# Changes to a minibinder against a halobacterial AsnC family protein

Target, an AsnC family protein from Halobacteria: MVHAFIMVKTAAGKSEGLLADIRGLEDVEEAHIVAGNYDIIAEVEAEEVYDILKVVSTNLQGLTGVTDTKTYIAMD

Starting binder: GPVSKRDIENLKRIAREIEEEAKRNPRLRILLRTLANAIYQVVRQAEAGELDVETVEAVIALGQYALIKGANPRTIRNLLATLRRVIKEHQ

The two are predicted to dock like this:
Amino acid sequence: MVHAFIMVKTAAGKSEGLLADIRGLEDVEEAHIVAGNYDIIAEVEAEEVYDILKVVSTNLQGLTGVTDTKTYIAMD
Amino acid sequence: GPVSKRDIENLKRIAREIEEEAKRNPRLRILLRTLANAIYQVVRQAEAGELDVETVEAVIALGQYALIKGANPRTIRNLLATLRRVIKEHQ
């Protein structure tokens, strides 16, 4: 299993609504609001790195109000 | 843009808070202290001008996340692995 932290920037005022949407995504284990230049961190777990990148490109970046993402893969 | 003094102070504060959490959680003490030390390494790299602003901002966010999840050893181990890659990539 591969674990990743997805750093998410959101449009102004959209963080709480997007947090709920992100938490509803199948491969997202947890997500939380953070302060600073990123608004949300999501934890994703999948069998392979390719699956992590698909979650980011297919599900997360497609949400209205997500303005940027940065992916950090935590490899065992 | 250059890494701000405020961002460096935020990293230091987060590392100190993680150390305080380690004192309150004997089962995770070593793991949390190791994570705090990794953040102090990031501070040294940032003070040396070795890190860009985006990287420092990401570590601040990851450190805040560690404080939210402080009792979850799997999350803390994964955060530590992430920070070690960041440190190695900017040596």
């Amino acid at each position: 299993m591969v674990h990743a932290f997805i750093m998410v920037k959101t449009a102004a005022g959209k963080s709480e609504g997007l947090l709920a949407d992100i938490r509803g995504l199948e491969d997202v284990e947890e997500a939380h609001i953070v302060a600073g230049n990123y608004d949300i961190i999501a934890e994703v777990e999948a069998e392979e790195v390719y699956d992590i990148l698909k979650v980011v490109s297919t599900n997360l970046q497609g949400l209205t109000g997500v303005t940027d993402t940065k992916t950090y893969i935590a490899m065992d | 843009g250059p890494v701000s003094k405020r961002d460096i102070e935020n990293l230091k504060r987060i590392a100190r808070e993680i150390e305080e959490e380690a004192k309150r959680n004997p089962r995770l003490r070593i793991l949390l202290r190791t994570l705090a030390n990794a953040i102090y390494q990031v501070v040294r790299q940032a003070e040396a001008g070795e890190l860009d602003v985006e990287t420092v901002e990401a570590v601040i966010a990851l450190g805040q996340y560690a404080l939210i999840k402080g009792a979850n050893p799997r999350t803390i181990r994964n955060l530590l692995a992430t920070l070690r890659r960041v440190i190695k990539e900017h040596q």

All structures and binding outcomes described here were predicted in silico rather than measured.

## K69→P + L79→Y

In the starting binder, which was the first template, K69 on helix 3 formed a salt bridge with target E30, and L79 on helix 4 lay against target F5. The K69→P + L79→Y variant was predicted to bind far less strongly and could not be placed reliably on the target. Proline removes the charge and can disturb a helix, while tyrosine may have been too large beside target F5. Either change could have been responsible.

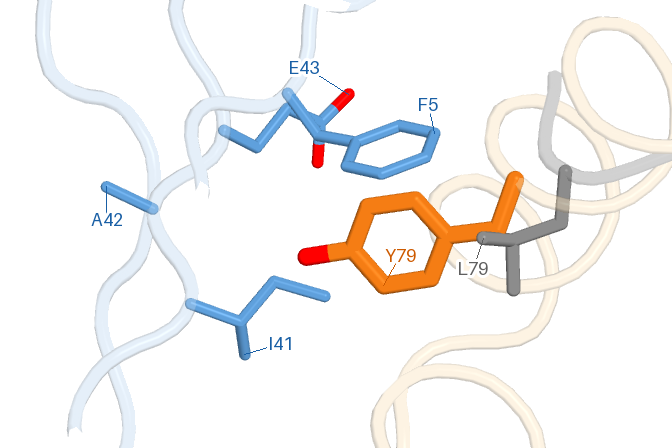
L79→Y near target F5, I41, A42 and E43, with the old side chain in gray, the new one in orange and target residues in blue. Throughout, dashed lines are the polar contacts of just the one model drawn; the text goes by what most predictions agree on, which may be fewer bonds.

## A36→L

Binder A36, on helix 2, had no consistent contact with the target. A36→L hindered predicted binding and left the binder's placement uncertain. The contacts offered no explanation, although a larger side chain might have disturbed the binder's own packing.

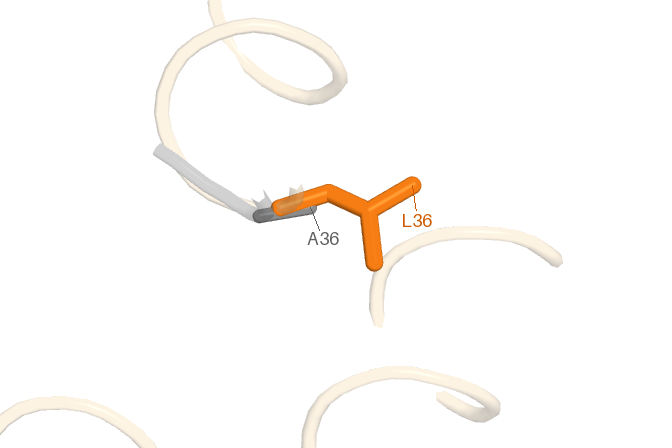
A36→L, with no target residue close enough to be drawn.

## Q64→K + N78→S

Binder Q64, on helix 3, hydrogen-bonded to the backbone of target A35. N78, on helix 4, hydrogen-bonded to target H3 and touched target H3, F5 and A74. Once both changes were introduced, the modelled interaction strengthened, and this variant became the template.

Binder K64 kept the backbone bond and also reached target V34. Binder S78 kept the bond to target H3 and the contact with F5 but no longer touched A74, while binder T75 gained contact with target F5. The smaller serine may have let helix 4 settle closer, but the two effects could not be separated.

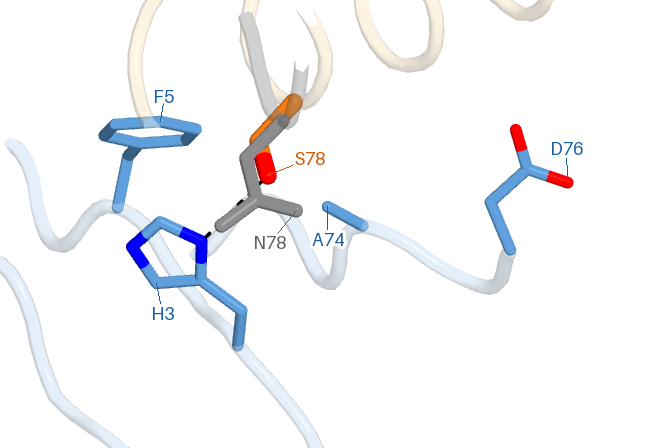
N78→S near target H3, F5, A74 and D76.

## E57→V + A81→V

In the template, E57 on helix 3 formed a salt bridge with target K9 and touched target N37, while A81 on helix 4 rested against target D76. The E57→V + A81→V variant was expected to bind less strongly and was set aside. Binder V57 touched target N37 and Y38, and V81 touched target A74, M75 and D76. These broader contacts may not have repaid the lost salt bridge, though neither valine was tested alone.

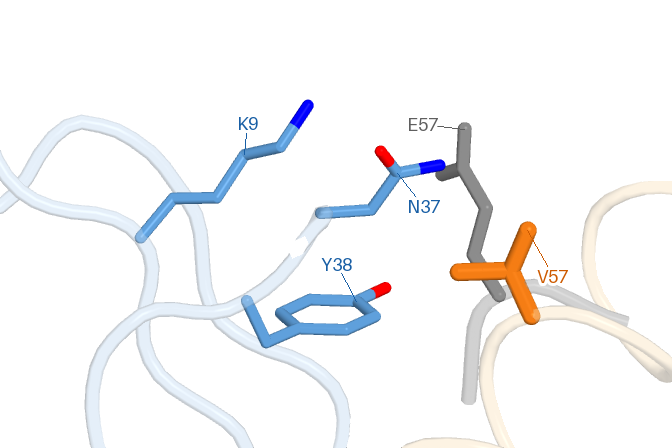
E57→V near target K9, N37 and Y38.

## E54→A

Binder E54, on helix 3, formed a salt bridge with target K70 but also lay near the like charge of target D68. E54→A severely hindered predicted binding. The alanine made no lasting contact with the target, which suggested that pairing with the lysine was worth more than relief from the nearby acid.

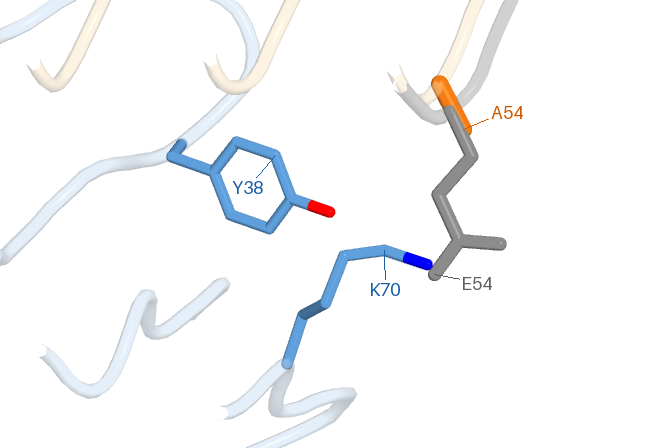
E54→A near target Y38 and K70.

## A81→R

Binder A81 sat against target D76. Once A81→R was introduced, the predicted interaction persisted essentially unaltered, and the template was retained. The arginine only grazed target A74 and M75 and formed no salt bridge with D76. This position seemed to have room for a long side chain without gaining from it.

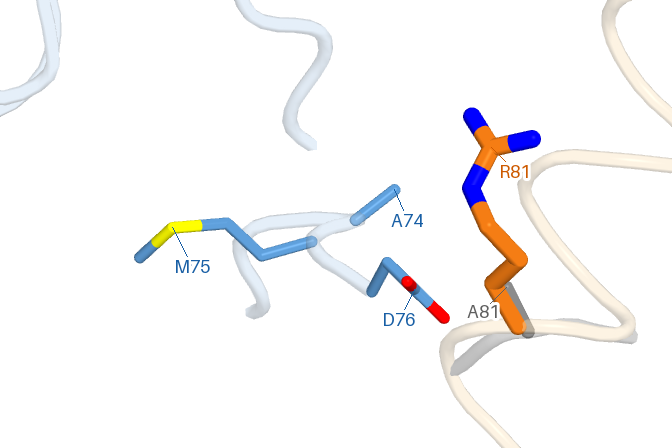
A81→R near target A74, M75 and D76.

## D7→W

Binder D7, on helix 1, made only marginal contact with target N37. The D7→W variant was predicted to bind less strongly. The tryptophan lay against target N37, and binder K69 gained a salt bridge with target E43, so the contacts did not account for the decline. A large hydrophobic ring may simply have suited this polar edge poorly.

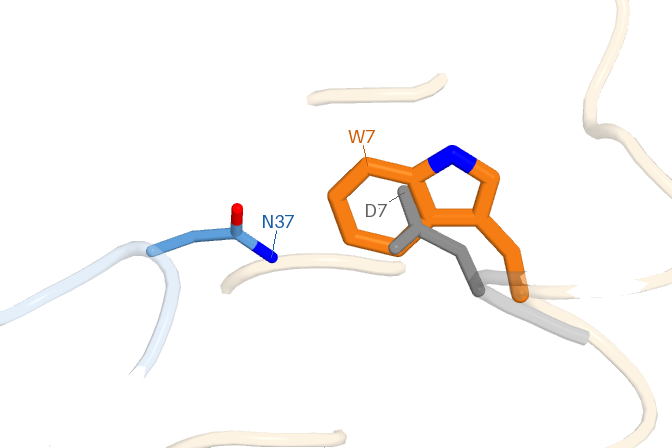
D7→W near target N37.

## E54→I + Y65→R

Binder E54 paired with target K70. Y65, also on helix 3, lay across target F5, H32, V34, I41 and E43 and hydrogen-bonded to E43. Together, E54→I + Y65→R greatly hindered modelled binding, and no dependable arrangement of the complex emerged. Isoleucine removed the same charge as alanine had, and arginine was probably a poor substitute for a ring on a partly hydrophobic patch. The cost of Y65→R alone remained unknown.

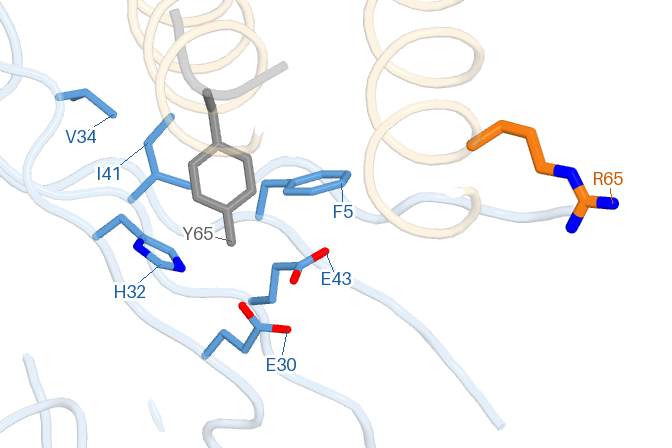
Y65→R near target F5, E30, H32, V34, I41 and E43, with the variant laid onto the earlier design's pose.

## T55→W

Binder T55, on helix 3, only brushed target Y72. Once T55→W was introduced, the computed interaction weakened sharply. The tryptophan did press against target Y72, and binder E54 no longer lay close to target D68. Neither difference explained the loss, but the bulky ring may have kept this end of the helix from seating well.

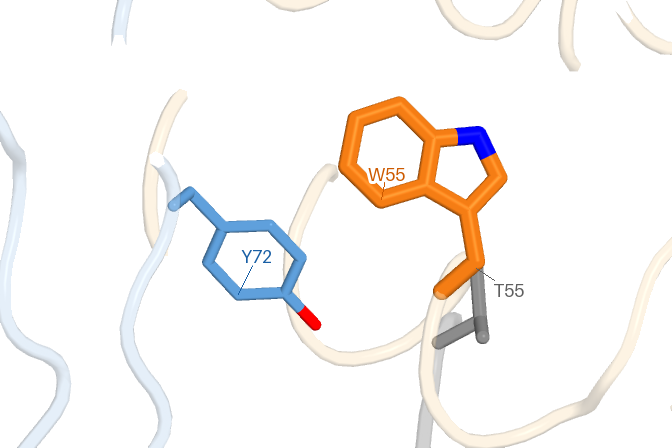
T55→W near target Y72.

## S78→T

Binder S78 hydrogen-bonded to target H3 and touched target H3 and F5. The S78→T variant was expected to bind much less strongly. Threonine kept only the contact with target F5. Since asparagine and serine had both bonded to target H3, the added methyl group probably prevented the hydroxyl from taking up a suitable orientation.

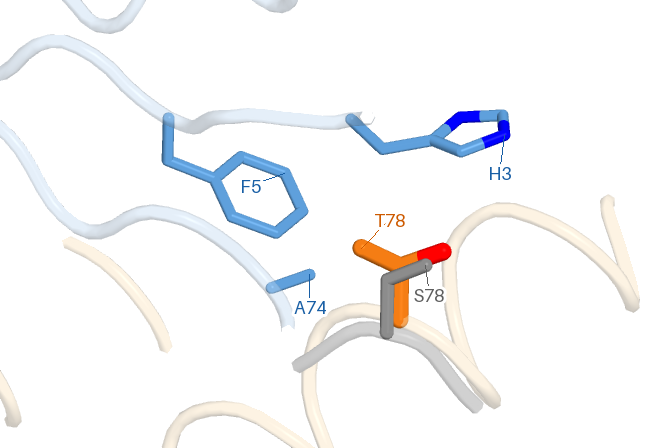
S78→T near target H3, F5 and A74.

## T55→D

Binder T55 was still in glancing contact with target Y72. T55→D greatly helped predicted binding, and this variant became the template.

The aspartate formed a salt bridge with target K70, which binder E54 no longer touched. The binder also shifted on the target, so that on helix 2, I30 met target H3 and F5 and R29 paired with target D76. Binder Y65 lost its contact with target V34. A short acid at position 55 apparently served the lysine in a way that neither threonine nor tryptophan could, and favored a pose that engaged helix 2.

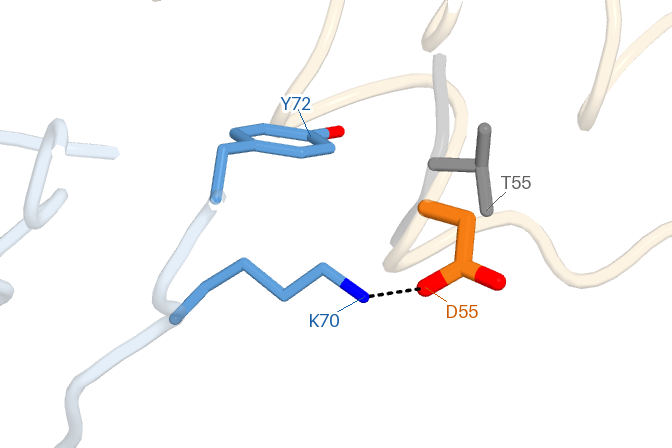
T55→D near target K70 and Y72.

## E57→W

In the new template, binder E57 lay against target N37. Once E57→W was introduced, the modelled interaction weakened. The tryptophan touched target N37 and Y38, but the pose moved. Binder E54 returned to target K70 and D55 hydrogen-bonded to target Y72, while binder R29 and I30 lost their partners. The extra contact at the target's loop appeared to come at the expense of helix 2.

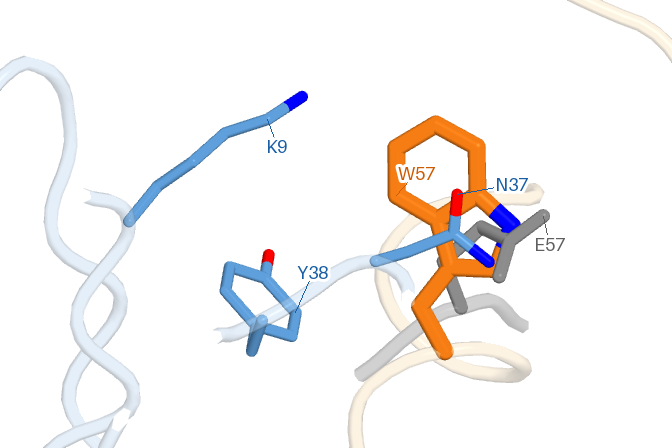
E57→W near target K9, N37 and Y38.

## E57→Y

This variant replaced the same binder glutamate, beside target N37, with tyrosine. It was predicted to bind far less strongly than the template. Like tryptophan, tyrosine reached target N37 and Y38, shifted the pose and cost binder R29 and I30 their contacts. Valine, tryptophan and tyrosine all removed an acid near target K9, so charge may have mattered as well as shape. The contacts did not show why tyrosine fared worse than tryptophan.

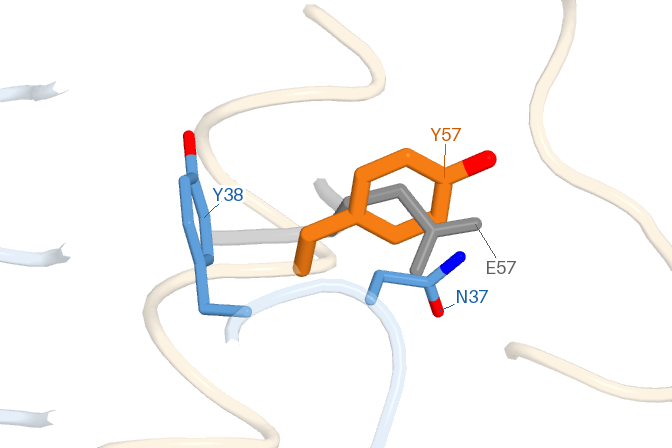
E57→Y near target N37 and Y38.

## I30→R

Binder I30, on helix 2, rested on target H3 and F5. I30→R strongly hindered computed binding. The arginine found no stable partner and the pose shifted. Binder L31 left target F5, and binder R29 and R33 both lost salt bridges with target D76. A hydrophobic side chain here probably anchored helix 2 to the target's strands.

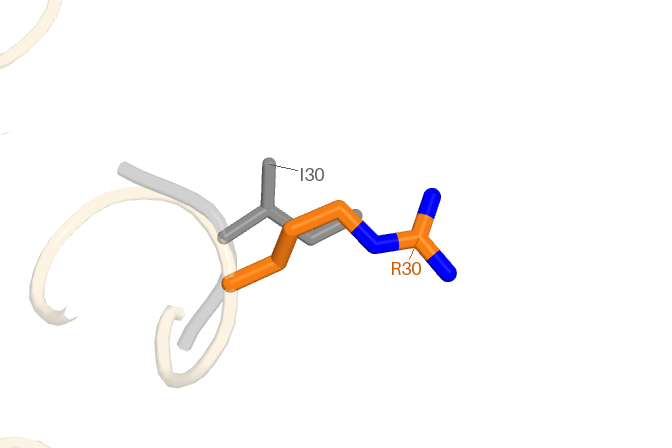
I30→R, with the old binder laid onto the new pose and no target residue close enough to be drawn.

## K64→Q

Binder K64 hydrogen-bonded to the backbone of target A35. Once K64→Q restored the starting residue, the predicted interaction strengthened, and this variant became the template.

Glutamine kept the bond and also nestled against target V34 and A35. Binder E54 gained a hydrogen bond to target N37, E57 reached target Y38, and Y65 reached target E30. A neutral amide apparently fitted this loop better than lysine. This hinted that N78→S had driven the earlier joint gain, although the pose had changed in between.

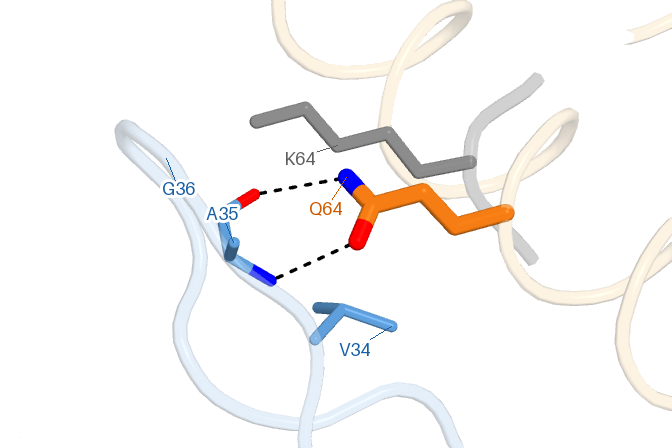
K64→Q near target V34, A35 and G36.

## A58→G

Binder A58, on helix 3, sat among target Y38, K70 and Y72. The A58→G variant was expected to bind less strongly. Glycine only skimmed these residues and target M7. Binder A61 and L62 gained contact with target M7, but binder E54 lost its bonds to target K9 and N37, and E57 left target Y38. The alanine methyl probably filled a small space, and glycine may also have loosened the helix.

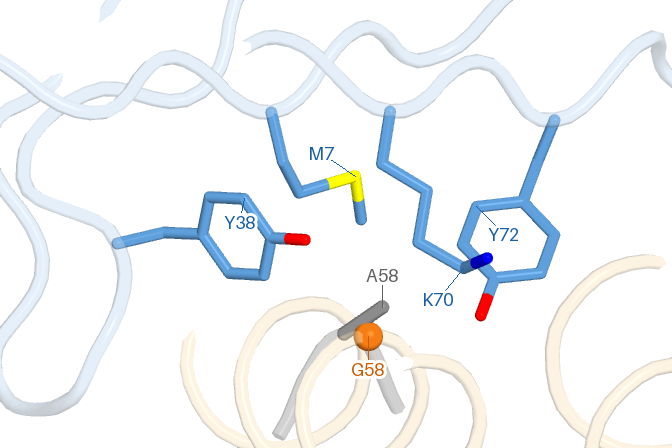
A58→G near target M7, Y38, K70 and Y72.

## E57→Y + Q64→E

Binder E57 touched target N37 and Y38, while Q64 touched target V34 and A35 and bonded to the A35 backbone. E57→Y + Q64→E hindered predicted binding. Binder Y57 touched only target N37, E64 lost the backbone bond, and I68 left target H32. Unlike glutamine or lysine, a charged glutamate side chain cannot donate a hydrogen bond, which may explain its retreat from the loop. However, E57→Y had been unfavorable alone in an earlier template, so the decline could not be assigned to Q64→E.

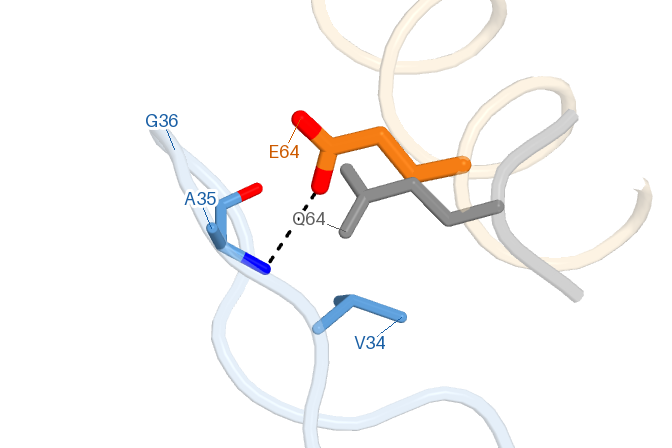
Q64→E near target V34, A35 and G36.

## E54→N + A58→P

Binder E54 now formed a salt bridge with target K9 and hydrogen bonds with target N37 and Y38, still close to target D68. Binder A58 lay against target Y38, K70 and Y72. Once both changes were introduced, the modelled interaction weakened greatly.

Binder N54 merely grazed target K70, and P58 touched target M7 and Y72. The pose shifted, taking binder I30 and L31 off target F5. Both the lost charge and a proline within helix 3 were plausible causes.

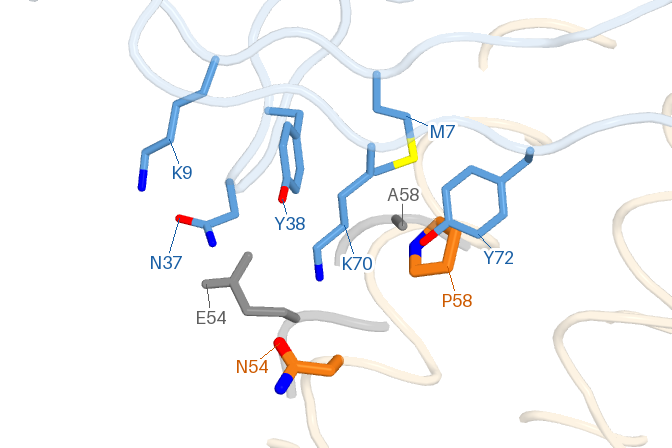
E54→N + A58→P near target M7, K9, N37, Y38, K70 and Y72.

## Final design

The best design was the template obtained with K64→Q. It differed from the starting binder only by T55→D + N78→S and was predicted to bind far more strongly, through a confidently modelled interface.

Final binder: GPVSKRDIENLKRIAREIEEEAKRNPRLRILLRTLANAIYQVVRQAEAGELDVEDVEAVIALGQYALIKGANPRTIRSLLATLRRVIKEHQ

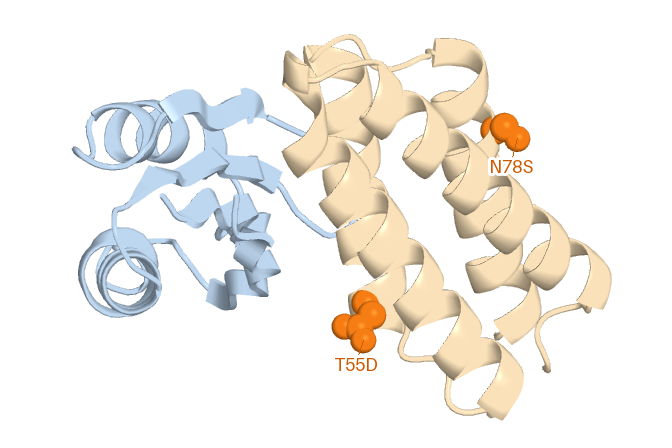
The whole final complex, with the target in pale blue, the binder in pale orange and the side chains that differ from the start as orange spheres.

## What the predictions favored against this target

The predictions favored a binder that covered target F5 and Y72 with largely nonpolar side chains, supplied by I30, L31, T34 and A38 on helix 2 and L62 on helix 3. Binder Y65 extended this cover to target H32 and I41 while hydrogen-bonding to target E43, and binder I68 also touched target H32. Complementary charges surrounded this core, with binder E54 paired to target K9, D55 to target K70, K69 to target E30 and R33 to target D76.

Along the target's loop from V34 to Y38, the preferred binder residues were glutamate at 57, a small alanine at 58 and glutamine at 64, which bonded to the backbone. Serine was preferred to threonine at binder position 78 while helix 4 touched the target, although that helix lay outside the final interface.

The predictions argued against removing the acid at binder position 54, placing large aromatic residues at 7, 55 or 57, putting arginine at 30, or using glycine at 58. Both variants with proline in helix 3 also fared poorly, though each carried a second change. Larger hydrophobic side chains often added local contact without improving predicted binding, whereas the largest gain came from one short acid placed beside a target lysine.